# Fitting a nanobody to a helical site on a LysR regulator

The site on this target, a LysR-family transcriptional regulator from Pseudomonadota, posed a problem of mixed chemistry. Its mostly helical surface set leucines, valines and a tyrosine among acidic and basic side chains. A binder had to cover nonpolar surface without leaving the neighbouring polar groups buried and unpaired. All structures and binding outcomes here came from prediction, and none from measurement.

Target sequence: MSLTLRQVRYFVATAEIGQISQAAIHLNISQSAVTTAIKELEGMLGTLLFQRSAQGMSLTEAGRHFLNRAYVILRSVDDALNSPQA

Starting nanobody: QVQLQESGGGLVQPGGSLRLSCAASGRTSGVSRIGWFRQAPGKGREFVASIVMEIDFTDYTDSVKGRFTISRDNAKNTMYLQMNNLKPEDTATYYCARIFLYGLTVRRLEYDHWGQGTQVTVSS

Modelled complex:
Amino acid sequence: MSLTLRQVRYFVATAEIGQISQAAIHLNISQSAVTTAIKELEGMLGTLLFQRSAQGMSLTEAGRHFLNRAYVILRSVDDALNSPQA
Amino acid sequence: QVQLQESGGGLVQPGGSLRLSCAASGRTSGVSRIGWFRQAPGKGREFVASIVMEIDFTDYTDSVKGRFTISRDNAKNTMYLQMNNLKPEDTATYYCARIFLYGLTVRRLEYDHWGQGTQVTVSS
């Protein structure tokens, strides 16, 4: 299975919002699509990225580490789209 | 809900320095991404810099790279913008706001609230 930008975007949105149901609403997709993307990432990484909390979901330590990488990935994509000649 | 309060603006000569503060209070679910924005008279509000408080991820607009540094103090729940080598073009009202990335594009940003801001004036 290969990493996709969709999986990264869904992971970041879930991390920022803190709840899968609200992330799905803001992404305009089903909750199952968000859950599937996160489960695929966790399977590729061999670890959980989220854990349950009093307010919904929070990042595990591995989740925080991957979030840093996810922002680098997304910044690089944004860079490519804004400066194609660079 | 998180409340953000800007401070630290002032009048400075070109080449000078200022440090802005963005104090946060309240709670939010999820990861906190906070950014600085500025608005010069007669112009739109533009992005300056951001930090993801939980992981120290930072981002800067090109015109301030190498001159401005964003940082945080988690014990004080405060973000700082150190502005060095200030230029007249940096004159603006500076605001901090919580930023969200939504949708299917990496460039979509949404903002929570705008405060009164803090004025930075760079004049000879």
């Amino acid at each position: 299975m290969s990493l996709t930008l969709r999986q990264v975007r869904y992971f970041v949105a879930t991390a920022e919002i803190g709840q899968i149901s609200q992330a799905a609403i803001h992404l305009n997709i089903s909750q199952s699509a968000v859950t599937t993307a996160i489960k695929e990432l966790e399977g590729m990484l061999g670890t959980l990225l989220f854990q349950r909390s009093a307010q919904g979901m929070s990042l595990t330590e591995a989740g925080r580490h991957f979030l840093n990488r996810a922002y680098v990935i997304l910044r690089s994509v944004d860079d490519a789209l804004n400066s194609p000649q660079a | 809900q998180v409340q953000l309060q800007e401070s630290g603006g002032g009048l400075v000569q070109p080449g000078g320095s200022l440090r802005l503060s963005c104090a946060a209070s309240g709670r939010t679910s999820g990861v906190s991404r906070i950014g600085w924005f500025r608005q010069a008279p007669g112009k739109g509000r533009e992005f300056v810099a951001s930090i993801v408080m939980e992981i120290d991820f930072t981002d800067y607009t090109d015109s301030v790279k190498g001159r401005f540094t964003i940082s945080r103090d988690n014990a004080k729940n405060t973000m700082y913008l150190q502005m060095n080598n200030l230029k007249p073009e940096d004159t603006a009202t500076y605001y901090c706001a919580r930023i969200f990335l939504y949708g299917l594009t990496v460039r979509r940003l949404e903002y929570d609230h705008w405060g009164q801001g803090t004025q930075v004036t760079v004049s000879s």

Residues are numbered sequentially along each chain, not by an antibody scheme. Each design changed the incumbent, the best binder up to that point, and was compared with it.

In the starting model, the nanobody's CDR1 loop hydrogen-bonded to the backbone of target A15 and I17. CDR2 lay along the target helix running through R64 and R75, while CDR3 reached target E16, I17 and H26.

## CDR3 beside the target's E16

The first change, R98→M, replaced a CDR3 arginine that only grazed target E16. This binder was predicted to underperform the incumbent by a wide margin. No reliable pose emerged. Methionine lacks arginine's charge and hydrogen-bond donors, which may have mattered beside an acidic residue or within the loop itself.

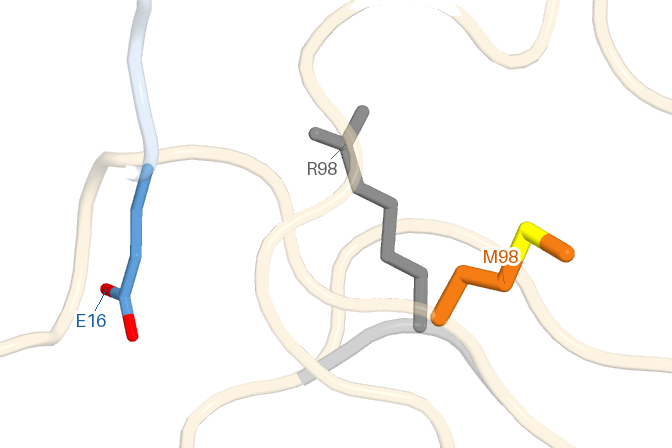
R98→M laid onto the earlier pose near target E16, with the old side chain gray, the new one orange and target residues blue. Throughout, dashed lines are the polar contacts of just the one model drawn; a bond that most other predictions lack is treated as absent in the text.

L101→V shortened a CDR3 residue whose backbone hydrogen-bonded to target E16. With it, binding was expected to stay about the same. Valine kept the bond, which plausibly did not need leucine's full length.

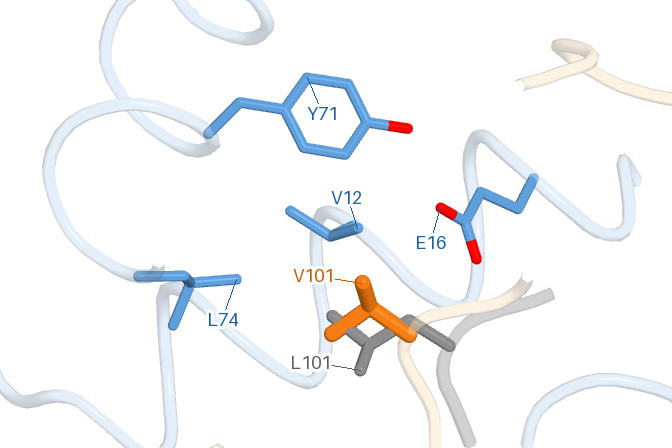
L101→V with target V12, E16, Y71 and L74.

Next door, F100→S removed a ring that lightly touched target E16. The change was predicted to be detrimental to binding, and the model gave no dependable pose. So faint a contact explained little, though the ring may have supported the loop's shape.

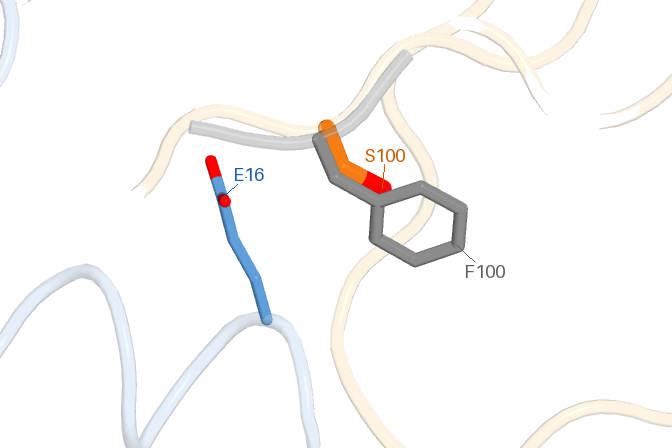
F100→S with target E16.

## CDR1 and CDR2 around the target's A15 and Y71

One design combined G30→D and F57→H. The CDR1 glycine had skirted target A15 through G18, and the CDR2 phenylalanine had packed against target Y71 and R75. Predicted affinity turned out far lower, with no convincing pose. Aspartate near E16 or a smaller, more polar ring against Y71 could each have been responsible.

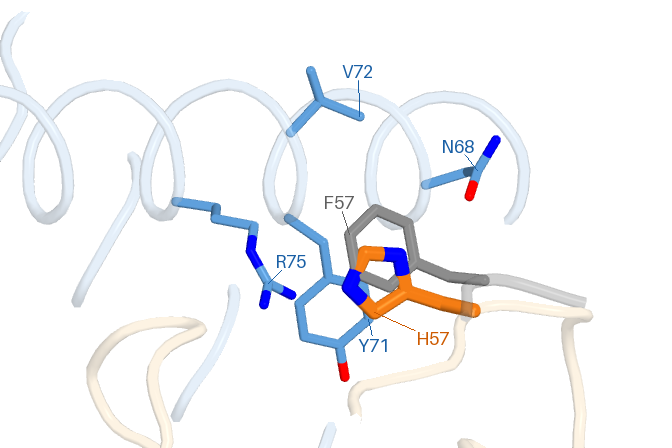
F57→H with target N68, Y71, V72 and R75.

V52→I enlarged a CDR2 residue resting on target Y71. For this change, modelled binding was lower. The placement of the binder became uncertain, perhaps because the fit against the ring left no room for another carbon.

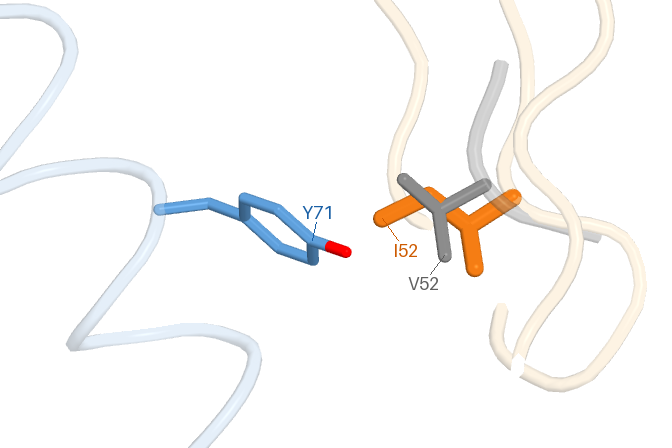
V52→I with target Y71.

V31→W came together with T58→E. In CDR1, V31 had shared a backbone hydrogen bond with target A15 and packed against A15 and L67; in CDR2, T58 had brushed target R75. The resulting binder was predicted to fall far behind the incumbent and had no trustworthy pose. Tryptophan may have crowded valine's space, but its effect could not be separated from the glutamate's.

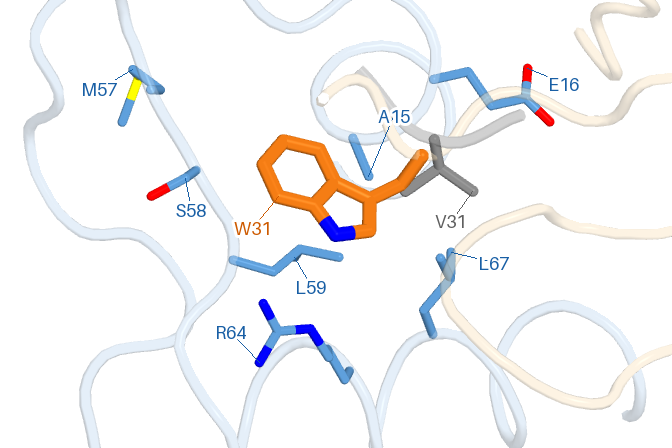
V31→W with target residues including A15, E16, L59, R64 and L67.

F57→Y added a hydroxyl to the CDR2 ring lying against target Y71 and R75. Once it was introduced, binding was expected to improve. Tyrosine packed against target Y71 and V72, and the backbone of binder D56 gained a hydrogen bond to target N68. Keeping the ring while adding a polar tip may have seated CDR2 better along this partly polar helix. This design became the incumbent.

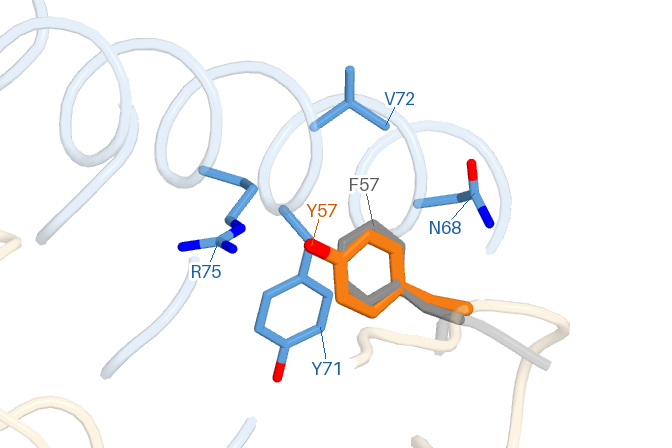
F57→Y with target N68, Y71, V72 and R75.

R33→P replaced a CDR1 arginine that leaned on target Y71. Applied to the new incumbent, it was predicted to be beneficial. Proline packed against target E16, and binder Y102 gained packing on target V12 and L27, although binder Y57 lost touch with V72. A compact, rigid residue may have steadied CDR1 and let CDR3 settle closer. The change was carried forward alongside Y57.

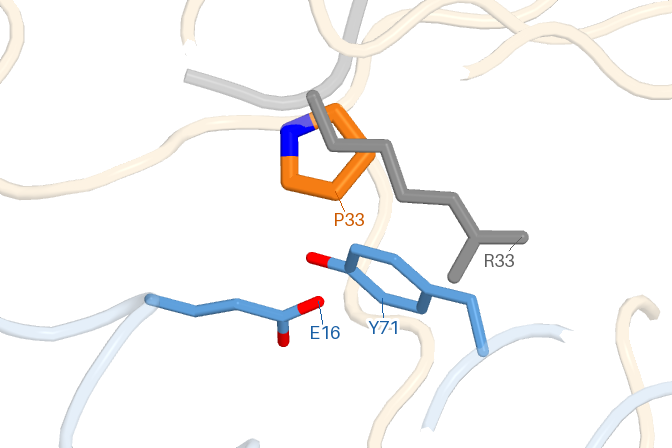
R33→P with target E16 and Y71.

I55→R put a charge on a CDR2 residue nestled among target R64, L67, N68 and Y71. Computed affinity came out far lower. Arginine kept only N68, binder V31 lost its packing on target L67, and binder Y102 lost a backbone hydrogen bond to target R9. A long cation probably suited neither the nonpolar patch nor the nearby R64.

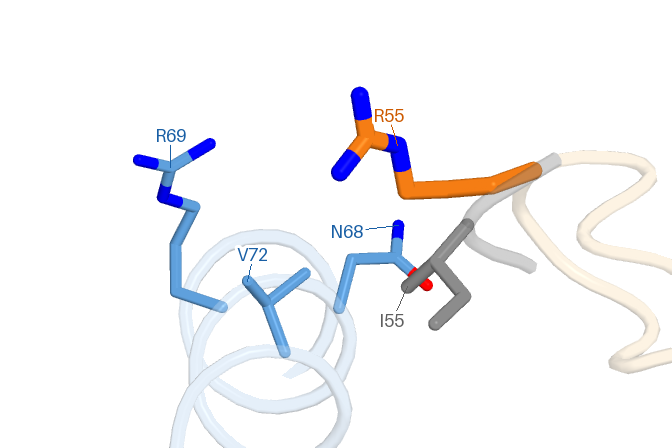
I55→R with target N68, R69 and V72, the old binder laid onto the new pose.

## CDR3 across the target's N-terminal helices

Y102→F and T105→Y were made together in CDR3. Y102 had packed against target V12, A13 and L27, with a backbone hydrogen bond to R9, while T105 had grazed target D78. For the pair, predicted binding was steady. Phenylalanine kept the packing but not the bond, and Y105 made no lasting contact. The ring at 102 therefore seemed more important than its hydroxyl. Neither change was kept.

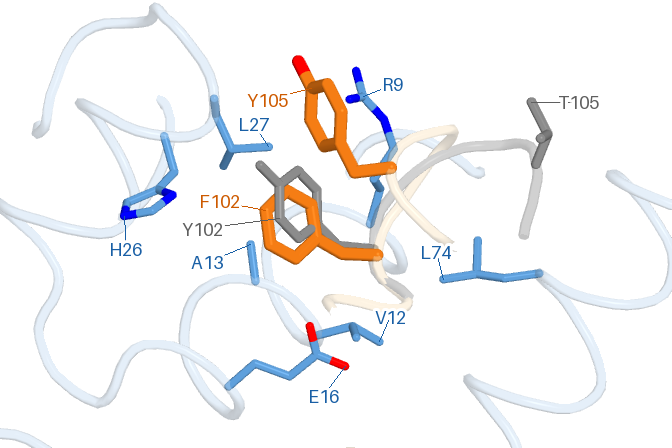
Y102→F and T105→Y with target residues including R9, V12, A13 and L27.

L104→R replaced a CDR3 leucine in loose contact with target L74, V77, D78 and L81. This binder was predicted to roughly match the incumbent, which stayed in place. Arginine only brushed target R9 and D78, and the backbone of binder G103 gained a hydrogen bond to R9. The position was probably exposed enough to accept either chemistry.

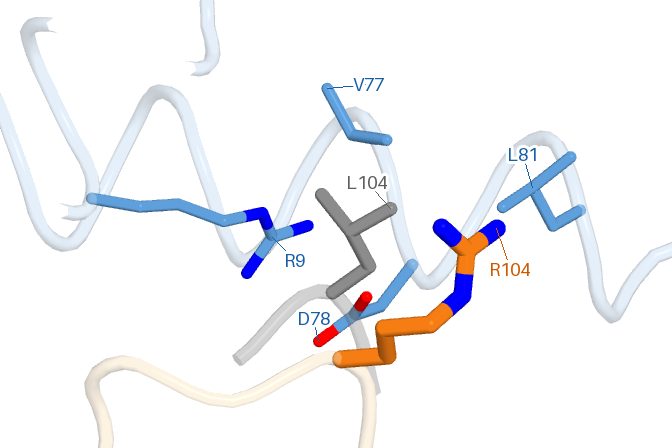
L104→R with target R9, V77, D78 and L81.

F100→V altered the CDR3 ring that now lightly touched target E16, I17 and H26. With valine introduced, binding was expected to weaken sharply, and no reliable pose was found. Since serine had also fared poorly, the position seemed to need phenylalanine's size or shape, beyond simply being nonpolar.

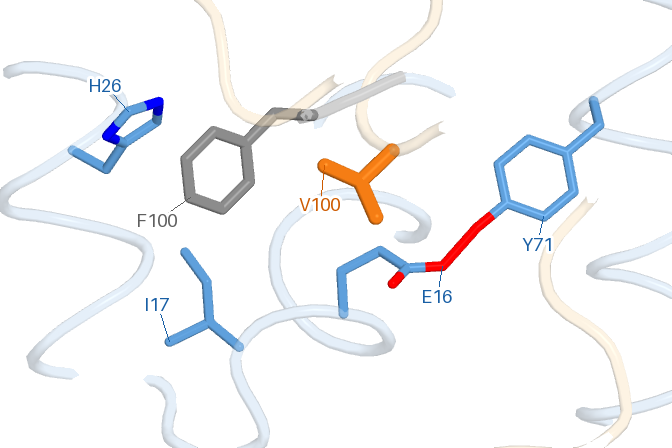
F100→V with target E16, I17, H26 and Y71.

## The loops flanking the target's E16 and Y71

P33→Y and Y57→M replaced the CDR1 proline against target E16 and the CDR2 tyrosine against target Y71. Together they were predicted to be strongly detrimental. The pose shifted: Y33 lay against Y71, and M57 against target V72 and R75. Binder Y102 picked up target I17, but binder V31 lost its bond to target A15, and binder I55 left target R64 and L67. Those lost anchors probably accounted for the decline, whichever change displaced them.

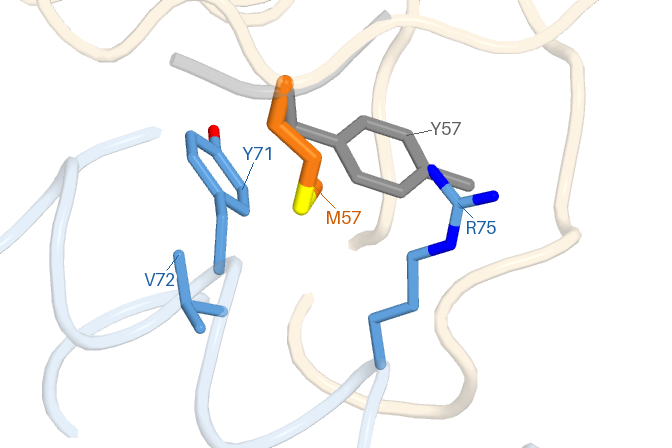
Y57→M with target Y71, V72 and R75, the old binder laid onto the new pose.

L101→F enlarged the CDR3 residue that bonded through its backbone to target E16 and now also packed against Y71. Modelled affinity turned out lower. Both contacts survived, so they did not explain the result. Given that valine had been tolerated earlier, the ring may have been too bulky.

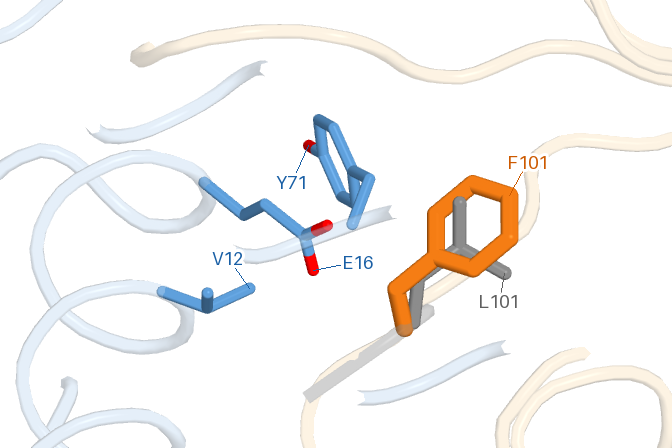
L101→F with target V12, E16 and Y71.

L101→R and Y102→R changed that same leucine and the neighbouring tyrosine, which covered target V12, A13 and L27 and bonded to R9. For this pair, computed binding was far lower. R101 merely skimmed target V12 and E16, and R102 skimmed H26; the packing and both backbone hydrogen bonds were gone. Charged side chains were probably poor covers for this largely nonpolar surface, though their separate effects were unknown.

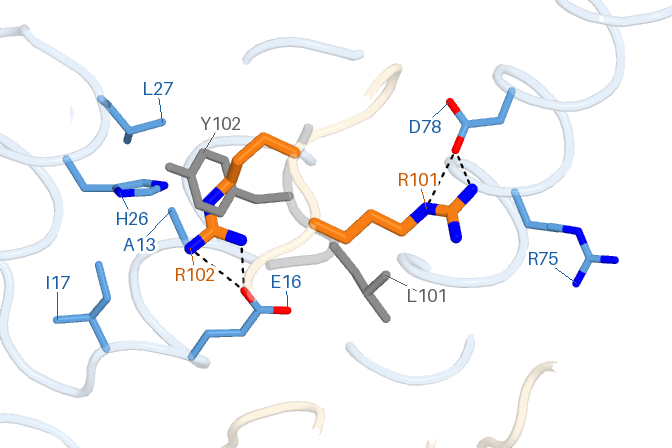
L101→R and Y102→R with target residues including A13, E16, I17, H26 and L27.

## CDR2 and the rim of the interface

I55→V was paired with L104→R. The CDR2 isoleucine had packed against target R64, L67, N68 and Y71, and the CDR3 leucine had loosely touched the stretch from target L74 to L81. The binder carrying both was predicted to outperform the incumbent, and replaced it. Valine kept all that packing and added a backbone hydrogen bond to N68, while R104 sat near the like charge of target R9. Because L104→R alone had been neutral, valine was the likelier cause, perhaps by letting CDR2 approach more closely, though it was never tried alone.

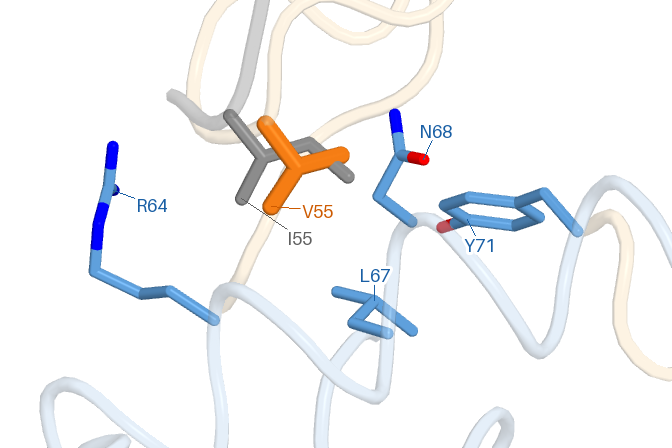
I55→V with target R64, L67, N68 and Y71.

S32→T added a methyl group to a CDR1 residue with no stable target contact. With it, binding was expected to stay about the same. Threonine made no lasting contact either, and a backbone hydrogen bond from binder D56 to target N68 brought no evident benefit. Serine was retained.

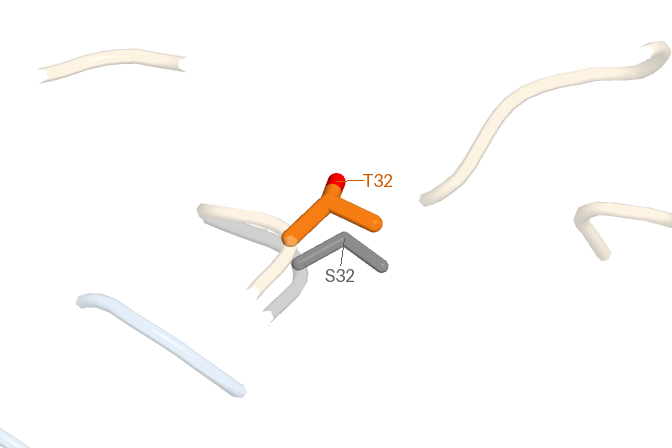
S32→T, with no target residue close enough to be drawn.

R107→S removed a CDR3 charge that had no persistent partner on the target. It was predicted to be neutral and was not kept. Serine also stayed clear of the target. The backbone of binder Y102 traded target R9 for E16, and binder R104 moved away from R9, shifts that may have offset each other.

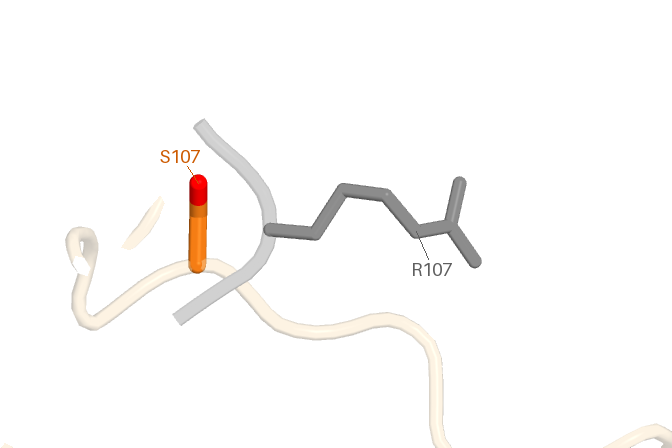
R107→S with the old binder laid onto the new pose and no target residue close enough to be drawn.

T105→V swapped a hydroxyl for a methyl on a CDR3 residue that grazed target D78 and N82. Predicted affinity was essentially unchanged. Valine formed no steady contact, suggesting that this edge contributed little, and the incumbent stood.

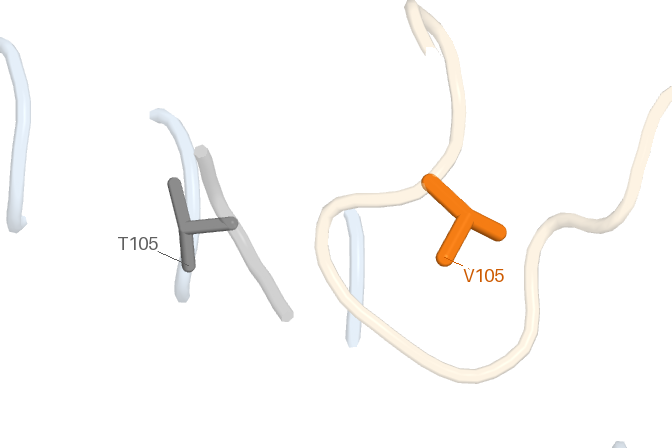
T105→V with the old binder laid onto the new pose and no target residue close enough to be drawn.

## The whole interface

The best design carried R33→P, I55→V, F57→Y and L104→R. It was predicted to bind far better than the starting nanobody, although its modelled interface was only moderately certain.

Final nanobody: QVQLQESGGGLVQPGGSLRLSCAASGRTSGVSPIGWFRQAPGKGREFVASIVMEVDYTDYTDSVKGRFTISRDNAKNTMYLQMNNLKPEDTATYYCARIFLYGRTVRRLEYDHWGQGTQVTVSS

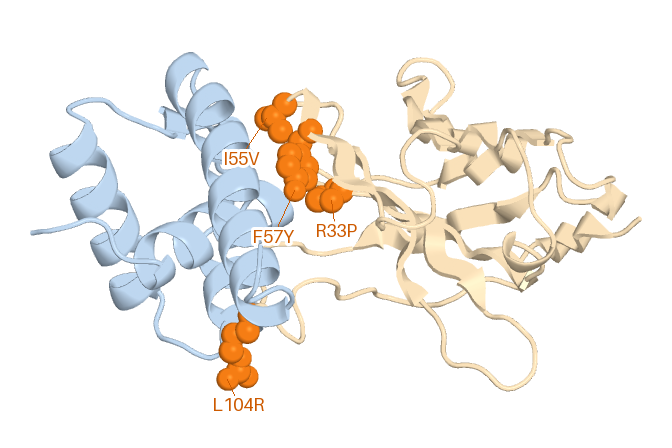
The final complex, with the target pale blue, the binder pale orange and side chains that differ from the start as orange spheres.

The predictions favored close, mostly nonpolar packing around the target's Y71. On the binder, that meant valine at 52, a small branched residue at 55 against target L67 and N68, tyrosine at 57 and a modest aliphatic side chain at 101. Nearby, binder D59 formed a salt bridge with target R75, though it was never varied.

Around target A15, E16 and I17, the favored binder made hydrogen bonds through S29, R98 and the backbones of V31 and L101, with proline at 33 and phenylalanine at 100 packed alongside. An aromatic ring at binder position 102 covered target V12, A13 and L27. Binder positions 32, 104, 105 and 107 tolerated the substitutions tried.

The models argued against extra bulk at binder positions 52 and 101, arginine at 55 or at 101 and 102 together, and the loss of R98 or F100, even though those two had at first seemed to touch the target only lightly.